Q: The target is a putative CHY-type zinc-finger protein from Corynebacterium renale, possibly just one domain of it: MPIIGINTDHAGRCAHWHSDADVVANKCAACQEFFACYLCHNALRNHTFAPMPLDQEAVMCGSCGYRMDYRAYTGRRACPGCGHSFNSGCQNHGNLYFDLGNT

The starting design is a 79-residue minibinder: SEAEARKVYEKFYKKNADKYIKKAKKEGAKTESEAKKALAKYQTAFFEAFSKELPKHEAMDMTHELFKELVKVLWKRLN

Folding the sequences together gives this model.
């Protein structure tokens, strides 16, 4: 499944986030497409990124294609499928990518 | 640090907020949803500017904060 972004490599590292560990792609609930990052989506589409329900497999490792839902992804430092490191700081931006509820 | 991030944010806002508000107004936004759409594409420019002075994760936080504030200001001016 393709990862859409600006200057994106084969693993989903984009113009905004291109360290070795920046391989996590998120699916927009409106587009149903995987994007390299929130900013890539908002630059390339006519709407803001639509957060995904927590039970959808809306996270993908760009290194190997392994897919996860929010619970399987949150807190992880590396891909369960291939072991590639994830950027741990990205955990602080879950509210941009996931529908964390109306509470 | 958060204090440094706030200083960078306030400086950028003071210098640039009116420019981006004027750009979004020219696109004809009439609702809050339309204000969000009009401003969403500029978030890359915010991030790039903040990233020059802040670590990327803090720059991302400030980008989102600025976006929310500009939507609020644009919406207030439309009413």
């Amino acid at each position: 499944m393709p990862i859409i972004g600006i200057n994106t490599d084969h693993a989903g590292r984009c113009a905004h986030w291109h360290s070795d560990a920046d391989v996590v792609a998120n699916k927009c609930a409106a587009c149903q497409e995987f994007f390299a990052c929130y900013l890539c989506h908002n630059a390339l589409r006519n709407h803001t990124f639509a957060p995904m329900p927590l039970d959808q497999e809306a996270v993908m490792c760009g290194s190997c294609g392994y897919r996860m839902d929010y619970r399987a992804y949150t807190g992880r430092r590396a891909c369960p499928g291939c072991g590639h490191s994830f950027n741990s700081g990205c955990q602080n931006h879950g509210n941009l990518y996931f529908d964390l509820g109306n509470t | 640090s958060e204090a440094e991030a706030r200083k960078v944010y306030e400086k950028f806002y003071k210098k640039n907020a009116d420019k981006y508000i004027k750009k979004a107004k020219k696109e004809g936004a009439k609702t809050e949803s339309e204000a969000k759409k009009a401003l969403a594409k500029y978030q890359t420019a915010f991030f790039e500017a903040f990233s020059k002075e802040l670590p990327k994760h803090e720059a991302m936080d400030m980008t989102h904060e600025l976006f929310k504030e500009l939507v609020k200001v644009l919406w207030k001016r439309l009413n």

How does it sit?

A: All structures and binding outcomes here are computed estimates, and none has been measured. The binder presents its second and third helices to the target. From helix 2, Q43 rests against target Y38, T44 hydrogen-bonds to target H16, and F47 lies against target H16, W17 and L39.

From helix 3, K56 bonds to the backbone of target H16, while H57 lies by target W17, G89, C90 and H93 and bonds to target N87. Binder M60 sits among target W17, Y38, L39, H93 and L96. Binder D61 bonds to target H93, and binder H64 touches target L96.

Q: What does F47S do to the binder?

A: Predicted affinity falls. The phenylalanine in helix 2 covers target H16, W17 and L39, and with serine no reliable binding pose emerges. A small polar side chain probably cannot replace that broad nonpolar surface. The starting design stays.

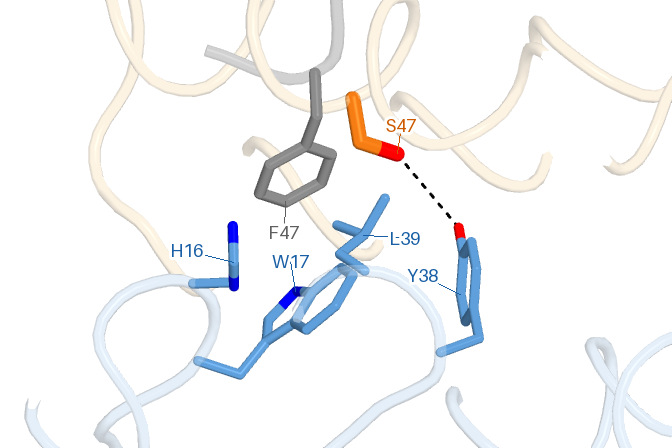
F47S beside target H16, W17, Y38 and L39, with the old side chain gray, the new one orange and target residues blue. Each close-up shows one of several predicted models, with close polar atoms joined by dashes; only those that persist from model to model count as bonds in the text.

Q: What about A40Q?

A: Predicted affinity rises. Alanine, in helix 2, only grazes target N42 and T48. Glutamine hydrogen-bonds to the backbone of target N42, R45, H47 and T48, also bonds to T48 itself, and nestles against N42 and H47. Binder Q43 gains a bond to target N42 too. A long amide that both donates and accepts hydrogen bonds seems well suited to this stretch of accessible backbone. This mutant becomes the best design so far.

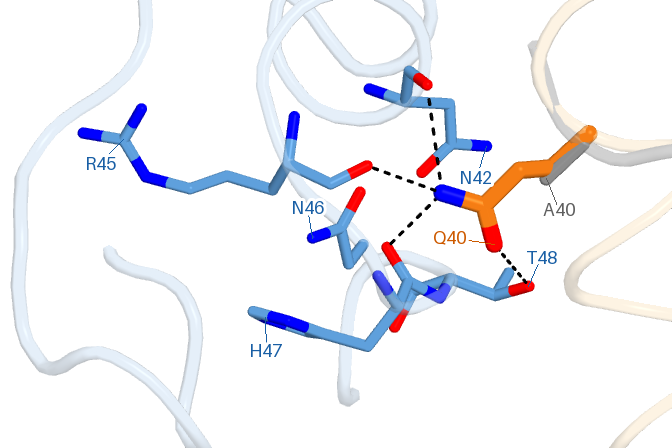
A40Q with target N42, R45, N46, H47 and T48.

Q: And adding M60F, D61E and W75D, all in helix 3?

A: Predicted affinity increases. Binder F60 keeps methionine's contacts with target W17, Y38, L39 and H93, adds C37 and L96, and bonds through its own backbone to Y38. Binder E61 retains the bond to target H93 and now also lies against it. Neither residue at binder position 75 engages the target consistently.

Elsewhere, binder K37 reaches target N46, binder F67 reaches target T48, and the backbone of binder H64 bonds to target Y38, though binder F47 loses target W17. The ring may fill its hydrophobic pocket better, but this mutant cannot separate the replacements. All three carry forward.

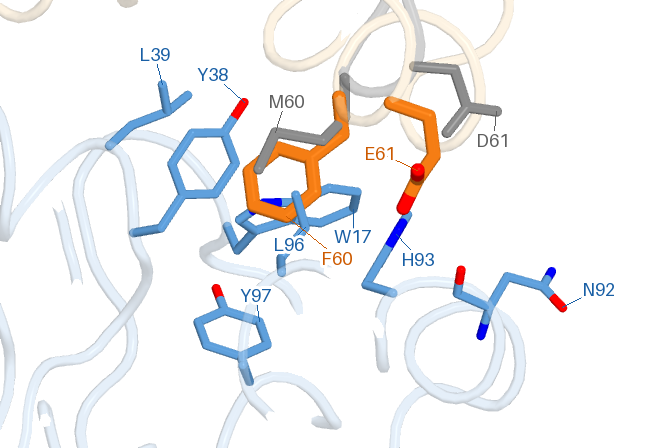
M60F and D61E with target W17, Y38, L39, H93 and L96.

Q: How does Q43H with F67L fare?

A: Predicted affinity falls sharply. In the best design so far, Q43 in helix 2 bonds to target N42, and F67 in helix 3 leans on target T48. The mutant has no dependable pose. Histidine may miss the amide's bonding geometry, or leucine may lack the reach. Neither is kept.

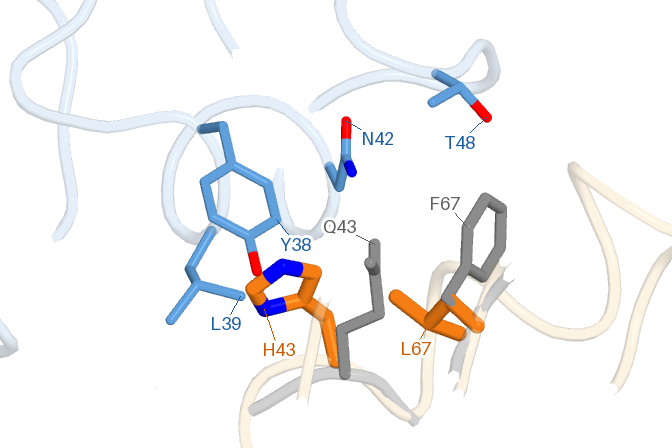
Q43H and F67L overlaid on the earlier pose, with target Y38, L39, N42 and T48.

Q: What happens with E4K, R6E and D18K in helix 1?

A: There is a large decrease in predicted affinity. None of these positions holds a lasting target contact, before or after. Yet binder H57 loses a bond to target H93, and binder F60 loses target C37 and its backbone bond to Y38. The charge reversals might act through the fold or longer-range electrostatics, but the contacts do not reveal how. They are discarded.

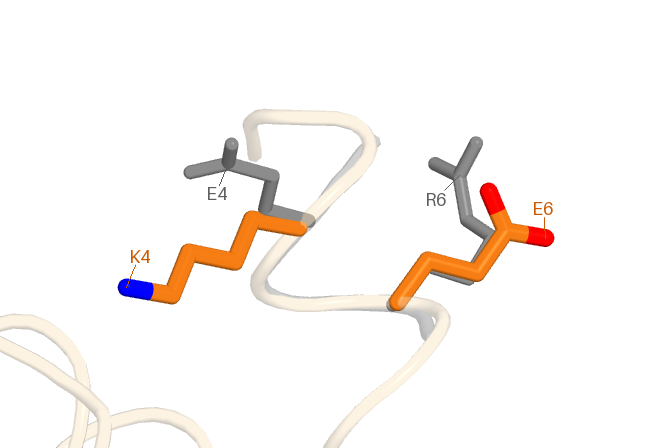
E4K and R6E, with the old binder overlaid on the new pose and no target residue near enough to draw.

Q: And K37G alone?

A: Predicted affinity falls steeply. The lysine in helix 2 lies against target N46, and the glycine mutant cannot be placed with confidence. Glycine removes that side chain and tends to destabilize helices, so either effect could contribute. Lysine stays.

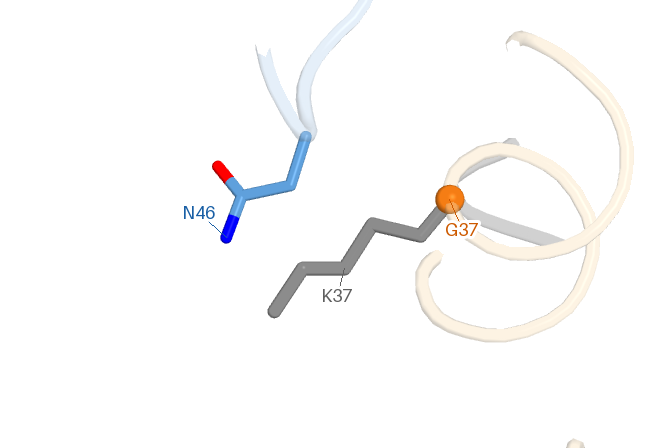
K37G with target N46.

Q: What of K22A, K23E and T44H?

A: Predicted affinity decreases greatly, and the pose becomes uncertain. The two lysines in helix 1 have no regular target partner, whereas T44 in helix 2 bonds to target H16. Replacing its small hydroxyl-bearing side chain with a ring could disrupt that bond, though the helix 1 changes may matter too. All are set aside.

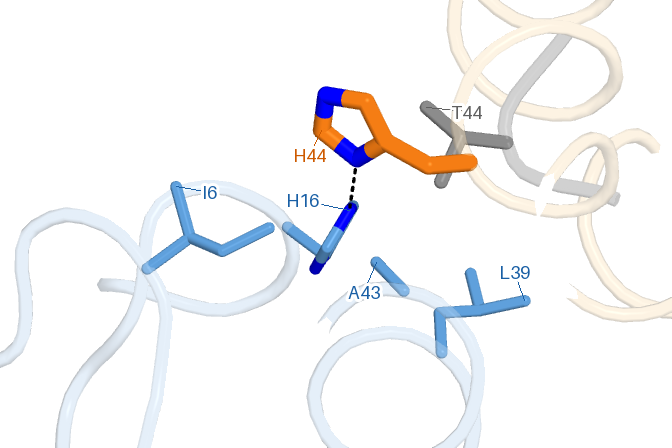
T44H with target I6, H16, L39 and A43.

Q: What does E61S do?

A: It brings a large fall in predicted affinity. The glutamate in helix 3 bonds to target H93 and lies against it, while serine yields no trustworthy pose. Aspartate also makes that bond in the starting design, which suggests that a carboxylate suits this histidine and that serine lacks the reach or charge. E61 remains.

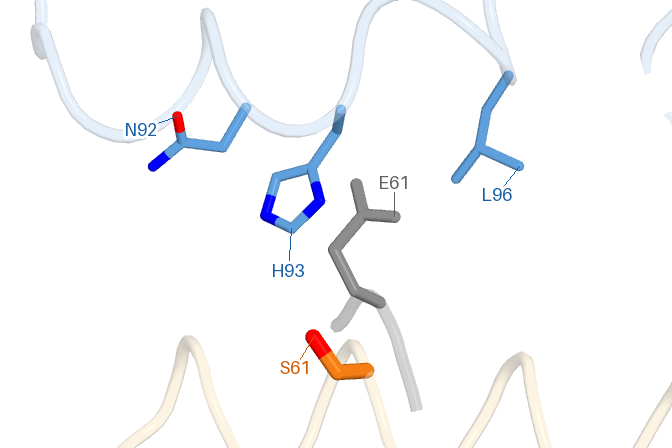
E61S with target N92, H93 and L96.

Q: How about Q40I, F47H and H57K?

A: Predicted affinity falls heavily, with no convincing pose. Isoleucine cannot make binder Q40's side-chain bonds to the backbone around target N42 to T48. Histidine is more polar than binder F47, which covers target H16 and L39. Lysine lacks the ring that binder H57 sets by target W17 while bonding to target N87 and H93. Any of these could be responsible, and none is retained.

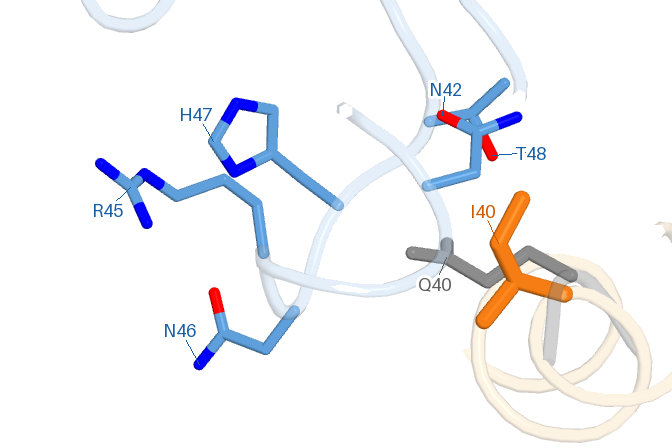
Q40I overlaid on the earlier pose, with target N42, R45, N46, H47 and T48.

Q: And A38L with T44H, both in helix 2?

A: The decrease in predicted affinity is large. Binder A38 makes no consistent target contact, binder T44 bonds to target H16, and the mutant has no secure placement. Histidine at 44 again accompanies a loss, hinting at a poor fit, but it is again not the only change. Both are dropped.

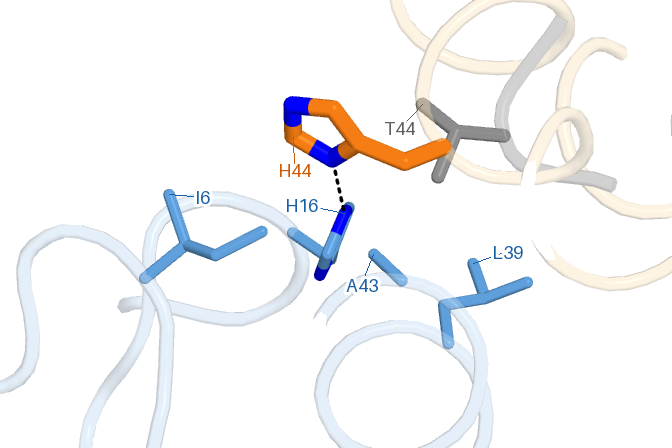
T44H with target I6, H16, L39 and A43.

Q: What comes of K36N, F60L and H64M?

A: Predicted affinity decreases substantially. In helix 2, N36 gives up lysine's faint touch on target T48. In helix 3, L60 keeps target W17, L39, H93 and L96 but loses C37 and Y38. Binder M64 touches target Y38 and L96 but lacks the backbone bond to Y38.

Binder F47 regains target W17, while binder K37 and F67 lose target N46 and T48. The helices seem to sit less snugly, though no single cause is established. The best design so far stands.

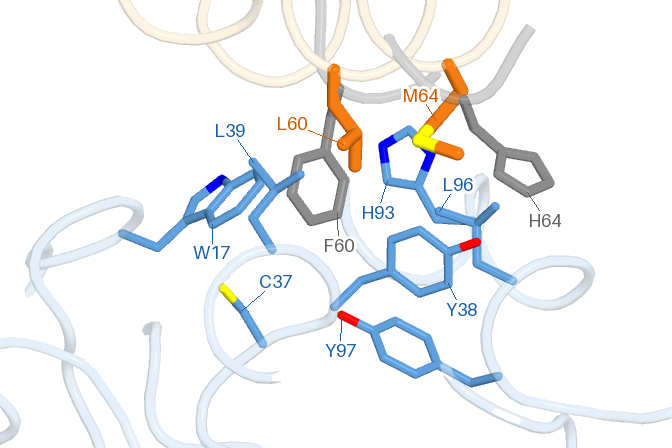
F60L and H64M with target W17, C37, Y38, L39, H93 and L96.

Q: And K36R, F47V and E61P?

A: Predicted affinity falls a long way, and no credible pose appears. Binder K36 only brushes target T48, and arginine preserves its charge. Valine offers less surface than binder F47 to target H16 and L39. Proline removes the carboxylate that bonds to target H93 and may kink helix 3. Their shares are unknown, and none is adopted.

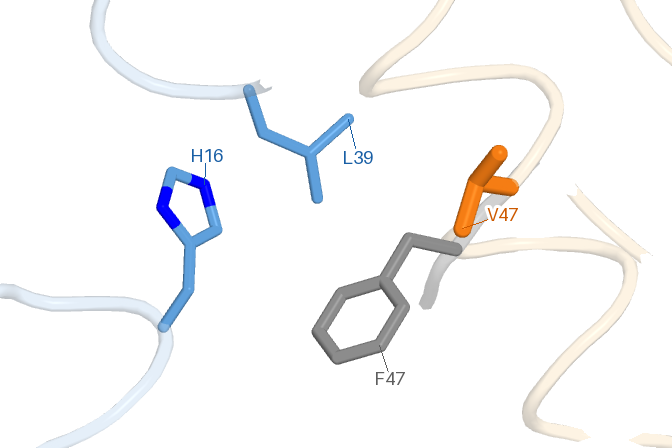
F47V overlaid on the earlier pose, with target H16 and L39.

Q: What about H57F, E61D and F67W in helix 3?

A: Predicted affinity decreases sharply, leaving the pose unresolved. Phenylalanine cannot form binder H57's side-chain bonds to target N87 and H93, aspartate shortens the reach toward H93, and tryptophan adds bulk by target T48. Aspartate does bond to H93 in the starting design, so it is not inherently incompatible. The set is rejected.

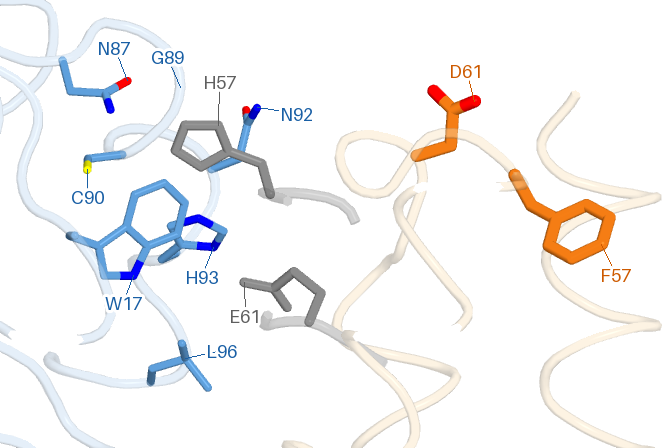
H57F and E61D overlaid on the earlier pose, with target W17, N87, C90, H93 and L96.

Q: What does F60L do by itself?

A: Predicted affinity falls. Leucine still touches target W17, L39, H93 and L96, but loses C37 and Y38, including the backbone bond. Binder H57 also loses its bond to target N87 and its snug fit against C90 and H93. A new bond from binder Q43 to target Y38 and renewed contact between binder F47 and target W17 do not compensate. This pocket appears to prefer the broader aromatic ring, so F60 stays.

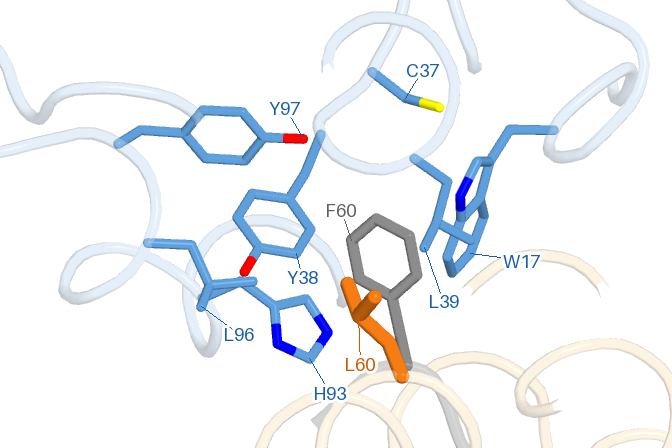
F60L with target W17, C37, Y38, L39, H93 and L96.

Q: How do Q40K, Q43E and F47Y fare in helix 2?

A: There is a steep fall in predicted affinity, with no reliable pose. Lysine can donate hydrogen bonds but cannot accept them, unlike the glutamine beside target N42 to T48. Glutamate puts a charge where binder Q43 bonds to target N42, and tyrosine adds a hydroxyl near target H16 and L39. Each is a possible mismatch, and none goes forward.

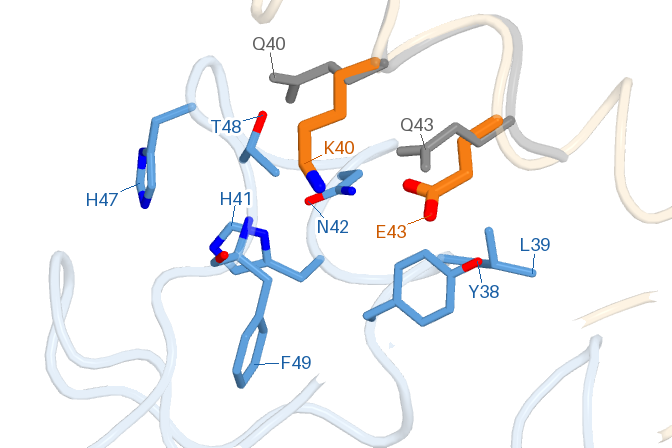
Q40K and Q43E overlaid on the earlier pose, with target Y38, L39, N42, H47 and T48.

Q: And A38L on its own?

A: Predicted affinity decreases. Neither side chain at this helix 2 position stays in touch with the target. Binder K41 gains bonds to target N46 and the R45 backbone, and binder Q43 meets target L39. However, binder H57 fits less closely against target H93, and binder F60 loses target C37 and its backbone bond to Y38. The added bulk may shift the helices indirectly. Alanine is kept.

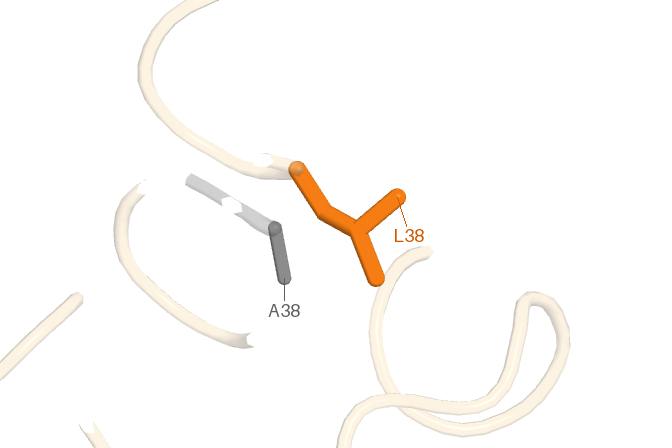
A38L, with no target residue near enough to draw.

Q: What happens with T44H and T63V?

A: Predicted affinity falls markedly, and the binder cannot be confidently positioned. Binder T44 bonds to target H16, while T63 in helix 3 just skims target Y38 and L39. Every mutant carrying T44H fares much worse, which casts suspicion on it without isolating it. This pair is not kept.

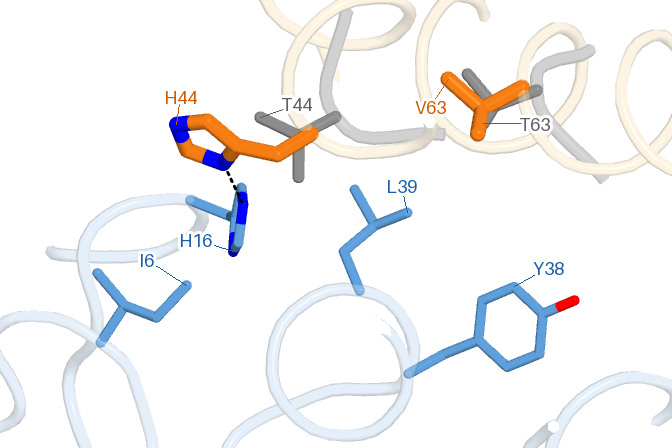
T44H and T63V with target I6, H16, Y38 and L39.

Q: And E48Y with T63V?

A: Predicted affinity rises. The glutamate in helix 2 has no lasting target contact, whereas tyrosine lies against target H16. Binder V63 skims target Y38 and L39 much as threonine does. Binder T44 now also presses against target H16, and binder E61 reaches target L96.

Extra aromatic cover for H16 is a plausible explanation, although neither replacement is tested alone. Valine is evidently tolerated here, which adds to the suspicion of T44H. Both replacements carry forward.

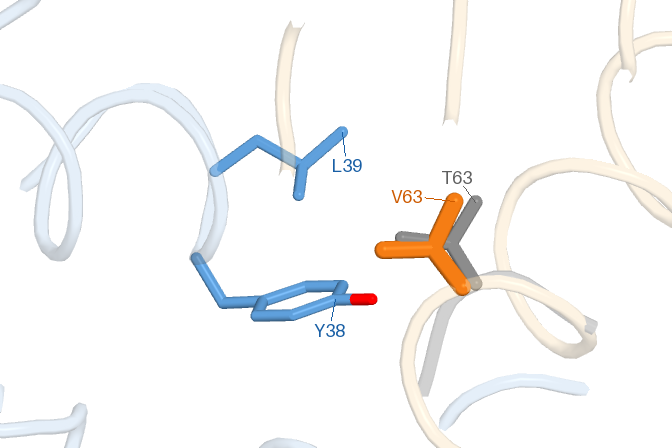
T63V with target Y38 and L39.

Q: Which design is best overall?

A: That last mutant, which carries A40Q, E48Y, M60F, D61E, T63V and W75D. Its interface is modelled with confidence, and its predicted affinity is far above that of the starting design.

Its sequence is: SEAEARKVYEKFYKKNADKYIKKAKKEGAKTESEAKKALQKYQTAFFYAFSKELPKHEAFEMVHELFKELVKVLDKRLN

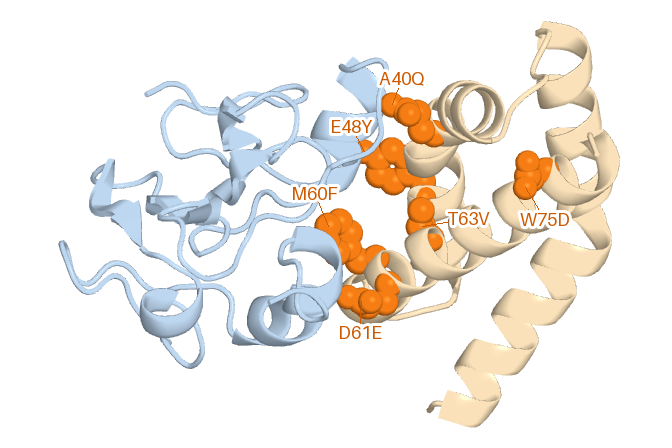
The final complex, with the target pale blue, the binder pale orange and side chains that differ from the start as orange spheres.

Q: What does this target want from a binder?

A: The predictions favor an aromatic center with well-matched polar groups around it. On the binder, phenylalanine at 60 fills the pocket of target W17, C37, Y38, L39, H93 and L96, and phenylalanine at 47 covers target H16 and L39. Glutamine at 40 bonds to the backbone around target N42 to T48, glutamate at 61 bonds to target H93 and N95, and lysine at 37 lies against target N46. Single replacements support each of these choices.

The evidence is less direct for the other binder positions. Q43 bonds to target N42; T44, Y48 and K56 surround target H16; and H57 bonds to target N87 and H93. Binder H64 meets target Y38 and L96, while binder K36 and F67 rest against target T48.

The predictions argue against serine at binder 47 or 61, leucine at 60, glycine at 37 and, less certainly, histidine at 44. They also favor caution away from the interface, since leucine at binder 38 and the combined charge reversals in helix 1 lower predicted affinity without any steady contact of their own.